The target was a PhnB-like domain-containing protein from Actinomycetes.

Target sequence: MSFLVSCTDQDEVDYYWSRLTDGGQESQCGWCKDRYGLSWQIVPERLFELLTDPEPARAVAATKAMRGMRKIVIADLEEAVGQV

Starting nanobody, numbered sequentially along the chain: QVQLQESGGGLVQAGGSLRLSCAASGRTFGVNATGWFRQAPGKEREFVAAILSVGDVTKYVDSVKGRFTISRDNSKNTVYLEMNSLKPEDTAVYYCGADEDWLKLFLESDDVDYWGQGTQVTVSS

Structure prediction before any mutation:
Amino acid sequence: MSFLVSCTDQDEVDYYWSRLTDGGQESQCGWCKDRYGLSWQIVPERLFELLTDPEPARAVAATKAMRGMRKIVIADLEEAVGQV
Amino acid sequence: QVQLQESGGGLVQAGGSLRLSCAASGRTFGVNATGWFRQAPGKEREFVAAILSVGDVTKYVDSVKGRFTISRDNSKNTVYLEMNSLKPEDTAVYYCGADEDWLKLFLESDDVDYWGQGTQVTVSS
């Protein structure tokens, strides 16, 4: 069982990430498990925008950057997309 | 634990419209994205459209943009694909797919957790 959390900014991502991983487990691509074994994915709205970008190179860059993360960091997504 | 049932396929003339439904049952609250794929005879299954279970985020393959609309009704656990301006090349079996990992669908992957049985759409010229 898993839940998707959509966050408006990095502060909100950091908040849910820290609260859900306290006594839980970090994983890749914004995934984590809480202390009860429930799975969550903590995703900023900016990631959805980047993945639906009409320029494919930008979406690919965002995806590649995200796959190298545990907690999603918006600034790192923007940097990866900006280097395209 | 999730069952998907497609409906709404049929035979239609070019330029016509159809609306497909994908009704989900079972433990649906863990499904984070639902999408449509299609497979024409002798071809690989291809991504058509996807929608998140929350928010208004959708994705479409380029060949259907402006003609197809994916939407959802969470109160009915149902996702719709409204197909307008249909062309003979839209002829295929349309499959509904759902996953906890919404990213699979938004990367157009067909490695999803749950599949329906498919519904035939035939567009005659």
């Amino acid at each position: 069982m898993s839940f998707l959390v959509s966050c408006t900014d990095q502060d909100e991502v950091d908040y849910y990430w820290s609260r859900l991983t306290d006594g839980g487990q970090e994983s890749q691509c914004g995934w984590c498990k809480d202390r009860y074994g429930l799975s969550w994915q903590i995703v900023p709205e900016r990631l959805f925008e980047l993945l639906t970008d009409p320029e494919p190179a930008r979406a690919v860059a965002a995806t590649k950057a995200m796959r190298g993360m545990r907690k999603i960091v918006i600034a790192d997504l923007e940097e990866a997309v900006g280097q395209v | 634990q999730v069952q998907l049932q497609e409906s709404g396929g049929g035979l239609v003339q070019a330029g016509g419209s159809l609306r497909l439904s994908c009704a989900a049952s079972g433990r649906t609250f863990g499904v984070n994205a639902t999408g449509w794929f299609r497979q024409a005879p002798g071809k690989e299954r291809e991504f058509v459209a996807a929608i998140l279970s929350v928010g208004d985020v959708t994705k479409y393959v380029d060949s259907v943009k402006g003609r197809f609309t994916i939407s959802r009704d969470n109160s009915k656990n149902t996702v719709y694909l409204e197909m307008n301006s249909l062309k003979p090349e839209d002829t295929a079996v349309y499959y509904c797919g759902a996953d906890e990992d919404w990213l699979k669908l938004f990367l157009e992957s067909d490695d999803v957790d749950y599949w329906g049985q498919g519904t035939q759409v035939t567009v005659s010229s």

All structures and changes in binding reported here were computed from modelled interfaces, not measured.

## Trial 1: K59R, E100K and F106W

K59R in CDR2 of the nanobody was combined with E100K and F106W in CDR3. The original residues had no assignable contacts, because the starting design could not be placed reliably on the target. Predicted binding was weaker, and the starting design remained the parent sequence. The variant also lacked a defined binding mode, so contacts could not explain the result.

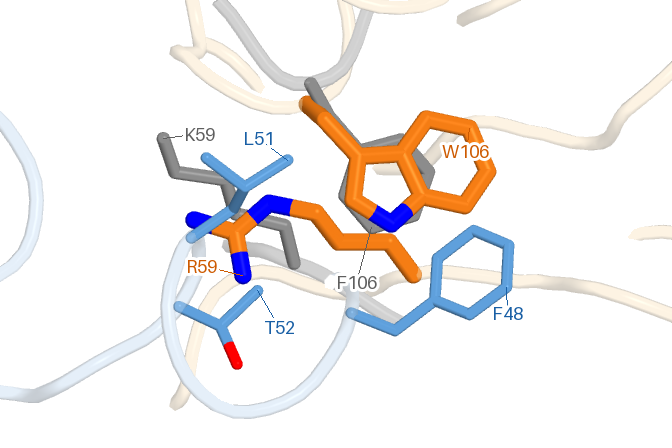
Binder substitutions F106W and K59R near target F48, L51 and T52, with old side chains in gray, new ones in orange and target residues in blue. Here and below, any dashes link polar atoms that lie close in one sampled model; the discussion ignores those that don't recur across predictions.

## Trial 2: G55R

Binder G55 in CDR2, which likewise had no assignable contacts, was replaced with arginine. The substitution was predicted to stabilize the complex and was carried forward. The nanobody now adopted a defined position, with R55 lying against target E45 and forming a salt bridge to it. A long, positively charged side chain suits this acidic residue, and the pairing may have helped to settle the binding mode in this sequence.

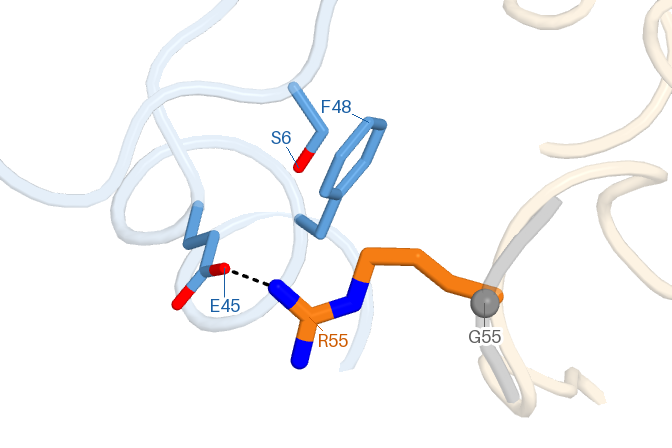
Binder G55R with target S6, E45 and F48.

## Trial 3: D101W

D101W placed a large aromatic side chain in CDR3, where the aspartate had made no persistent contact with the target. Predicted affinity decreased, and the parent sequence was kept. The variant could not be positioned with confidence. Tryptophan alone was apparently not accommodated in this background, although no lost contact of the aspartate accounted for that.

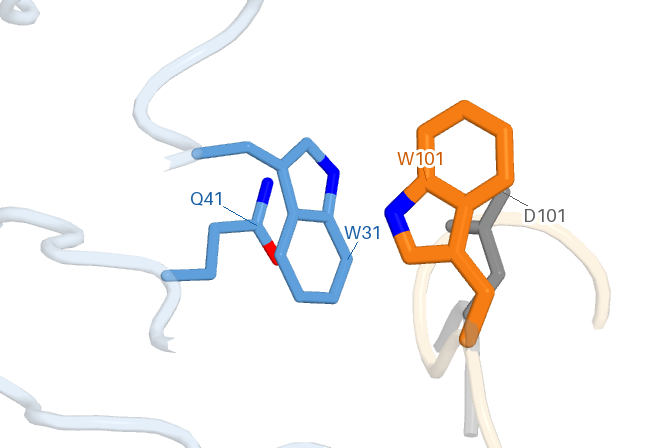
Binder D101W with target W31 and Q41.

## Trial 4: K59V

Binder K59 in CDR2, which only grazed target L51, was changed to valine. This was predicted to destabilize the complex and was not adopted. No reliable binding mode remained. The short, branched valine may have lacked the reach of lysine, but the original contact was too marginal to establish a cause.

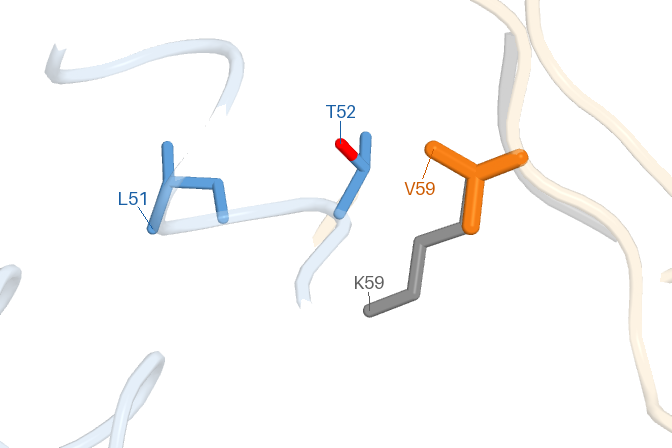
Binder K59V, with the variant overlaid on the earlier design's pose, beside target L51 and T52.

## Trial 5: L52V, V57P and D101W

L52V and V57P in CDR2 were introduced together with D101W in CDR3. Binder L52 and V57 had both rested against target F48, whereas D101 had no consistent partner. Predicted binding was much weaker, so the parent sequence stood. The placement of the nanobody became uncertain. Two neighbors of the same aromatic ring had changed along with CDR3, and the loss could not be assigned to any one substitution.

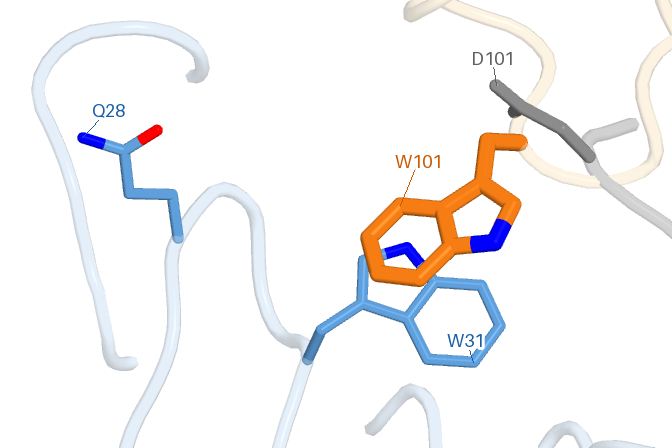
Binder D101W with target Q28 and W31.

## Trial 6: G30L, V57T and L107Y

This trial altered all three CDRs, through G30L, V57T and L107Y. Binder G30 had been in light contact with target S2, V57 had lain against target F48, and L107 had brushed target T63 and R67. Predicted affinity decreased sharply, and all three were discarded. The model gave no dependable arrangement of the complex. Added bulk at positions 30 and 107, or a polar hydroxyl beside target F48, could have contributed, but these effects were not separated.

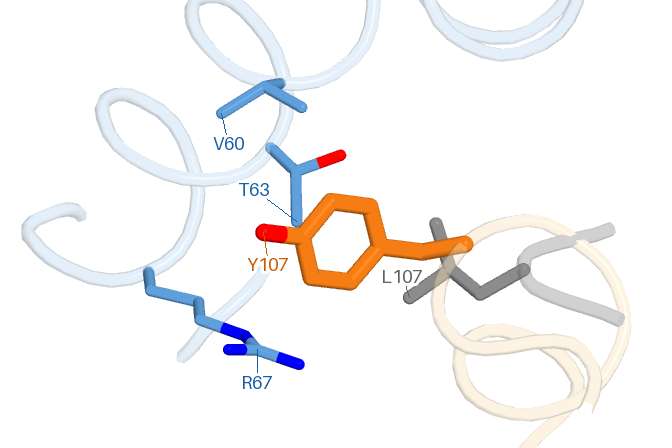
Binder L107Y with target V60, T63 and R67.

## Trial 7: V57I

V57I added one carbon to a CDR2 side chain that contacted target F48. Predicted binding was essentially unchanged, and valine was retained. I57 still met the same ring, and binder K59 gained contact with target T52. Isoleucine shares the branched, nonpolar character of valine, which probably explained why it was tolerated, but its extra size brought no evident benefit.

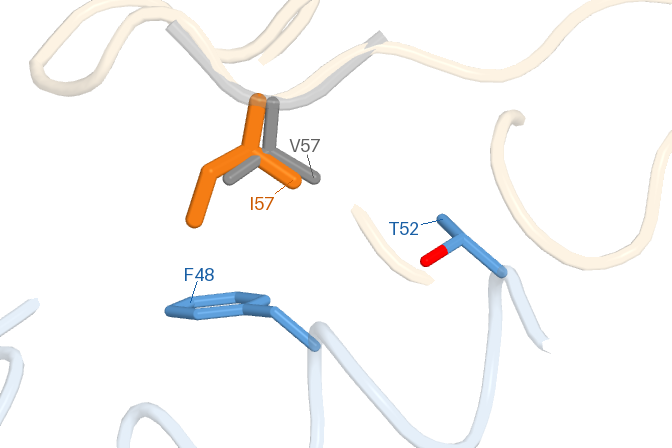
Binder V57I with target F48 and T52.

## Trial 8: T58S

Binder T58 in CDR2, at the fringe of target T52, was replaced with serine. Predicted affinity stayed about the same, and the parent sequence did not change. S58 kept the same faint contact. The methyl group that distinguishes threonine from serine therefore seemed to contribute little here.

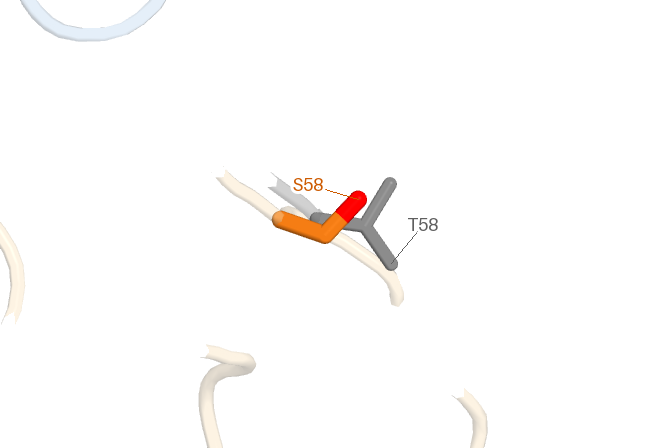
Binder T58S, with no target residue close enough to be drawn.

## Trial 9: L52V, D101W and V112L

L52V in CDR2 was combined with D101W and V112L in CDR3. Of the original binder residues, L52 had contacted target F48, while D101 and V112 had no lasting contact. The combination was predicted to stabilize the complex, and all three substitutions joined G55R in the parent sequence.

V52 maintained the contact with target F48, W101 settled against target C29 and W31, and L112 remained without a steady partner. Target Q41 lost a hydrogen bond with binder W102 and gained one with the backbone of binder E100. The broad tryptophan ring at position 101 plausibly buried additional nonpolar surface. However, D101W alone had weakened predicted binding in trial 3, so any benefit appeared to depend on the accompanying changes.

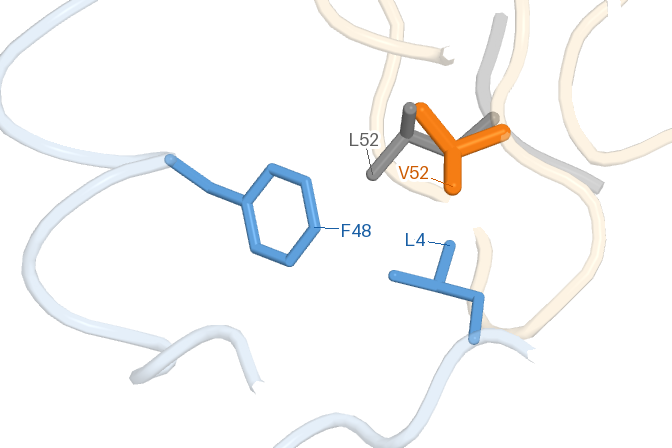
Binder L52V with target L4 and F48.

## Trial 10: G30V

G30V added a branched side chain in CDR1, where the glycine had made only glancing contact with target S2. Predicted binding was far weaker, and glycine was kept. The nanobody no longer had a well-defined position. Together with the trial containing G30L, this suggested that the loop needed either the small size or the backbone freedom of glycine near the target's N-terminus.

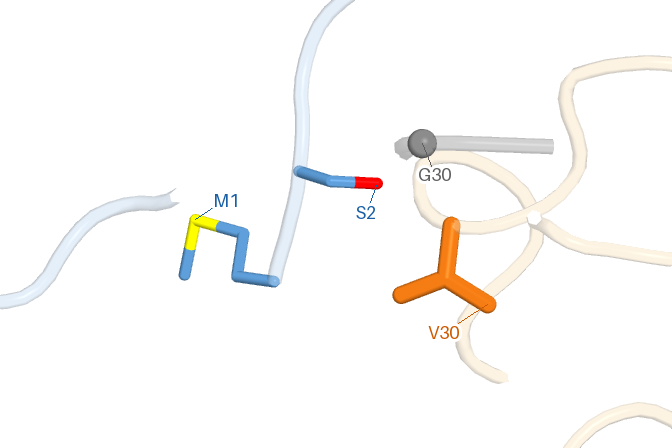
Binder G30V with target M1 and S2.

## Trial 11: F29R, V54F and L107P

F29R in CDR1, V54F in CDR2 and L107P in CDR3 were made together. Binder F29 had lain against target M1 and V54 against target L4, while L107 had skimmed target T63 and R67. The set was predicted to destabilize the complex severely and was dropped. No trustworthy placement was obtained. Possible causes included a new charge beside a nonpolar methionine, crowding at target L4 and a constrained CDR3 backbone, but the trial did not distinguish among them.

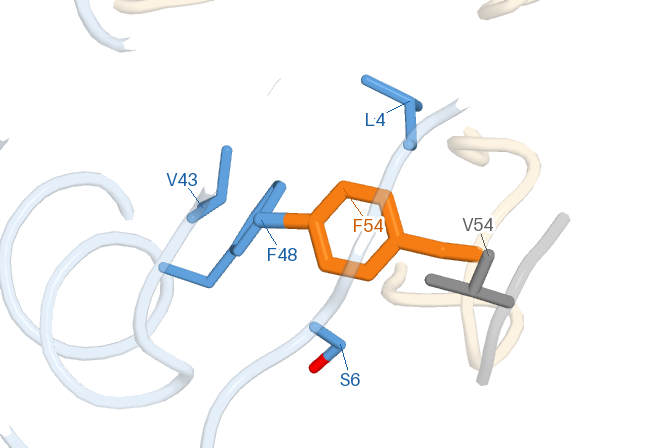
Binder V54F with target L4, S6, V43 and F48.

## Trial 12: W101V

Binder W101 in CDR3, which contacted target C29 and W31, was reduced to valine. Predicted affinity fell steeply, and tryptophan stayed in the parent sequence. V101 made no sustained contact with the target. This single substitution showed that W101 mattered to the prediction in this background, probably because its ring reached a surface that a small hydrophobic side chain could not.

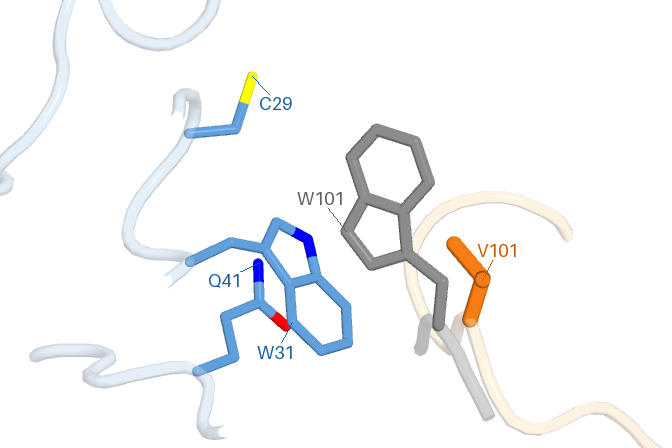
Binder W101V with target C29, W31 and Q41.

## Trial 13: V54L

V54L lengthened the CDR2 side chain that sat against target L4. Predicted binding was much weaker, and the substitution was set aside. The binding mode became unresolved even though the residue remained nonpolar. As the trial containing V54F had also lowered predicted affinity, the site appeared to favor the compact shape of valine over larger hydrophobic groups.

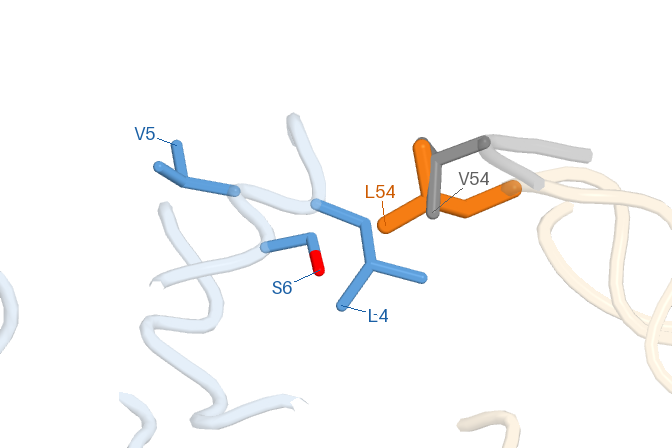
Binder V54L with target L4, V5 and S6.

## Trial 14: R55G

R55G restored the original glycine in CDR2, removing the arginine that had formed a salt bridge with target E45. There was no appreciable change in predicted affinity, and R55 was retained. G55 had no regular contact with the target, while binder N32 gained a hydrogen bond to the backbone of target S2. The salt bridge thus seemed dispensable in this background, perhaps because the contacts acquired in trial 9 now held the nanobody in place.

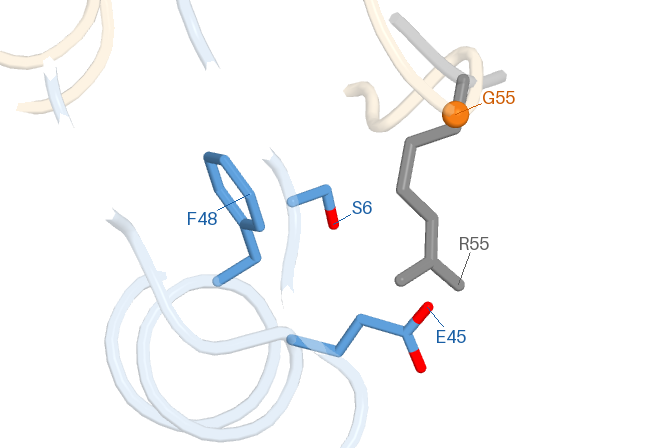
Binder R55G with target S6, E45 and F48.

## Trial 15: V57P

Binder V57 in CDR2, still in contact with target F48, was changed to proline. This was predicted to stabilize the complex substantially, and the variant became the parent sequence. P57 preserved the contact with target F48. In CDR3, binder W102 regained its hydrogen bond to target Q41, and F106 came to rest against target F48 and L51. Proline offers a nonpolar ring to an aromatic partner and restricts the backbone, which may have helped CDR2 and CDR3 fit around the same patch.

The effect depended on context. The variant in trial 5, with much weaker predicted binding, differed from this one only in lacking V112L. That pointed to an indirect role for L112, which the contacts did not explain.

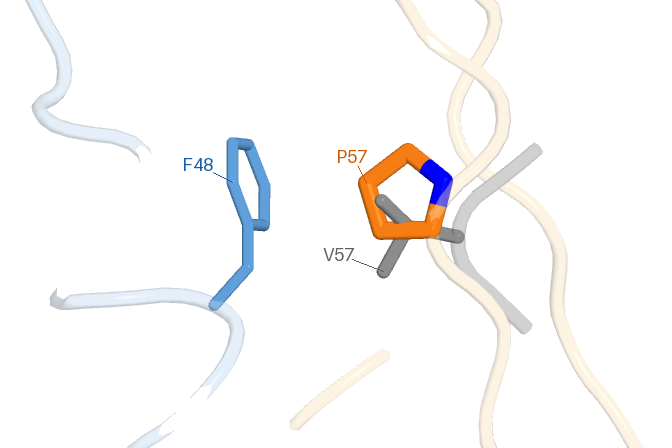
Binder V57P with target F48.

## Trial 16: R55Y

Tyrosine replaced binder R55 in CDR2, which by then contacted target S6 and E45 and was salt-bridged to the latter. Predicted affinity decreased greatly, and arginine was kept. Y55 still touched target E45 but could not form the salt bridge. Contacts were also lost in CDR3, between binder E100 and target W31, binder F106 and target F48, and binder L107 and target T63. Because glycine had been tolerated in the preceding parent sequence, the missing charge was probably not the whole cause. The rigid, bulky ring may have shifted the nanobody.

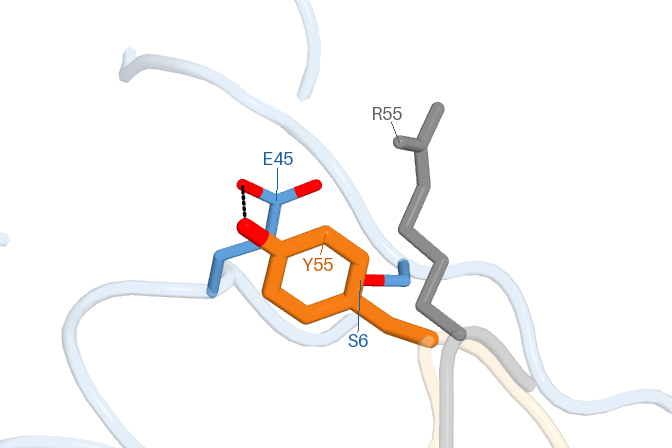
Binder R55Y with target S6 and E45.

## Resulting design and target preferences

The best design came from trial 15 and carried L52V, G55R, V57P, D101W and V112L. Its predicted binding was far stronger than that of the starting nanobody, and its interface was modelled with confidence.

Final sequence: QVQLQESGGGLVQAGGSLRLSCAASGRTFGVNATGWFRQAPGKEREFVAAIVSVRDPTKYVDSVKGRFTISRDNSKNTVYLEMNSLKPEDTAVYYCGADEWWLKLFLESDDLDYWGQGTQVTVSS

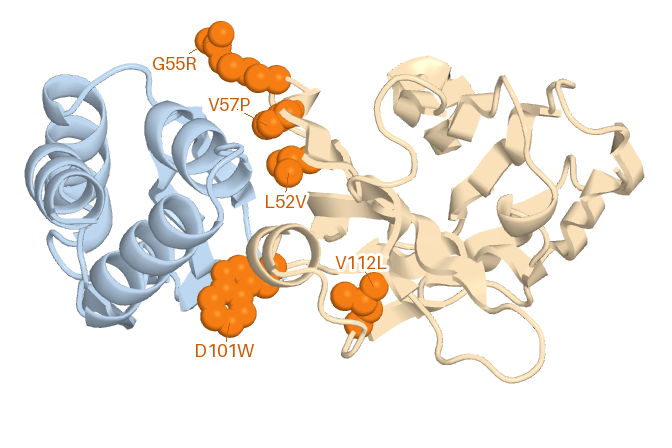
The whole final complex, with the target in pale blue, the binder in pale orange and side chains that differ from the start as orange spheres.

The predictions favored nonpolar coverage of target F48 by binder V52, P57, W102 and F106. Binder W102 also reached target L4, V43, L47 and L51 and hydrogen-bonded to target Q41, although it was never varied. Binder L103 and L107 extended the interface to target M66 and T63, and K59 lay against target T52. At the target's N-terminus, binder F29 covered M1 and F3, while binder N32 and E100 supplied hydrogen bonds to S2 and M1, respectively.

Among the residues tested, the predictions favored a compact valine at binder position 54 against target L4, glycine at 30, and arginine at 55 opposite target E45, though that salt bridge was not always needed. They also favored proline at 57 and a large aromatic residue at 101 against target W31, both in the presence of V52 and L112. They disfavored added bulk at binder positions 30 and 54, tyrosine at 55, and valine at 59 or 101.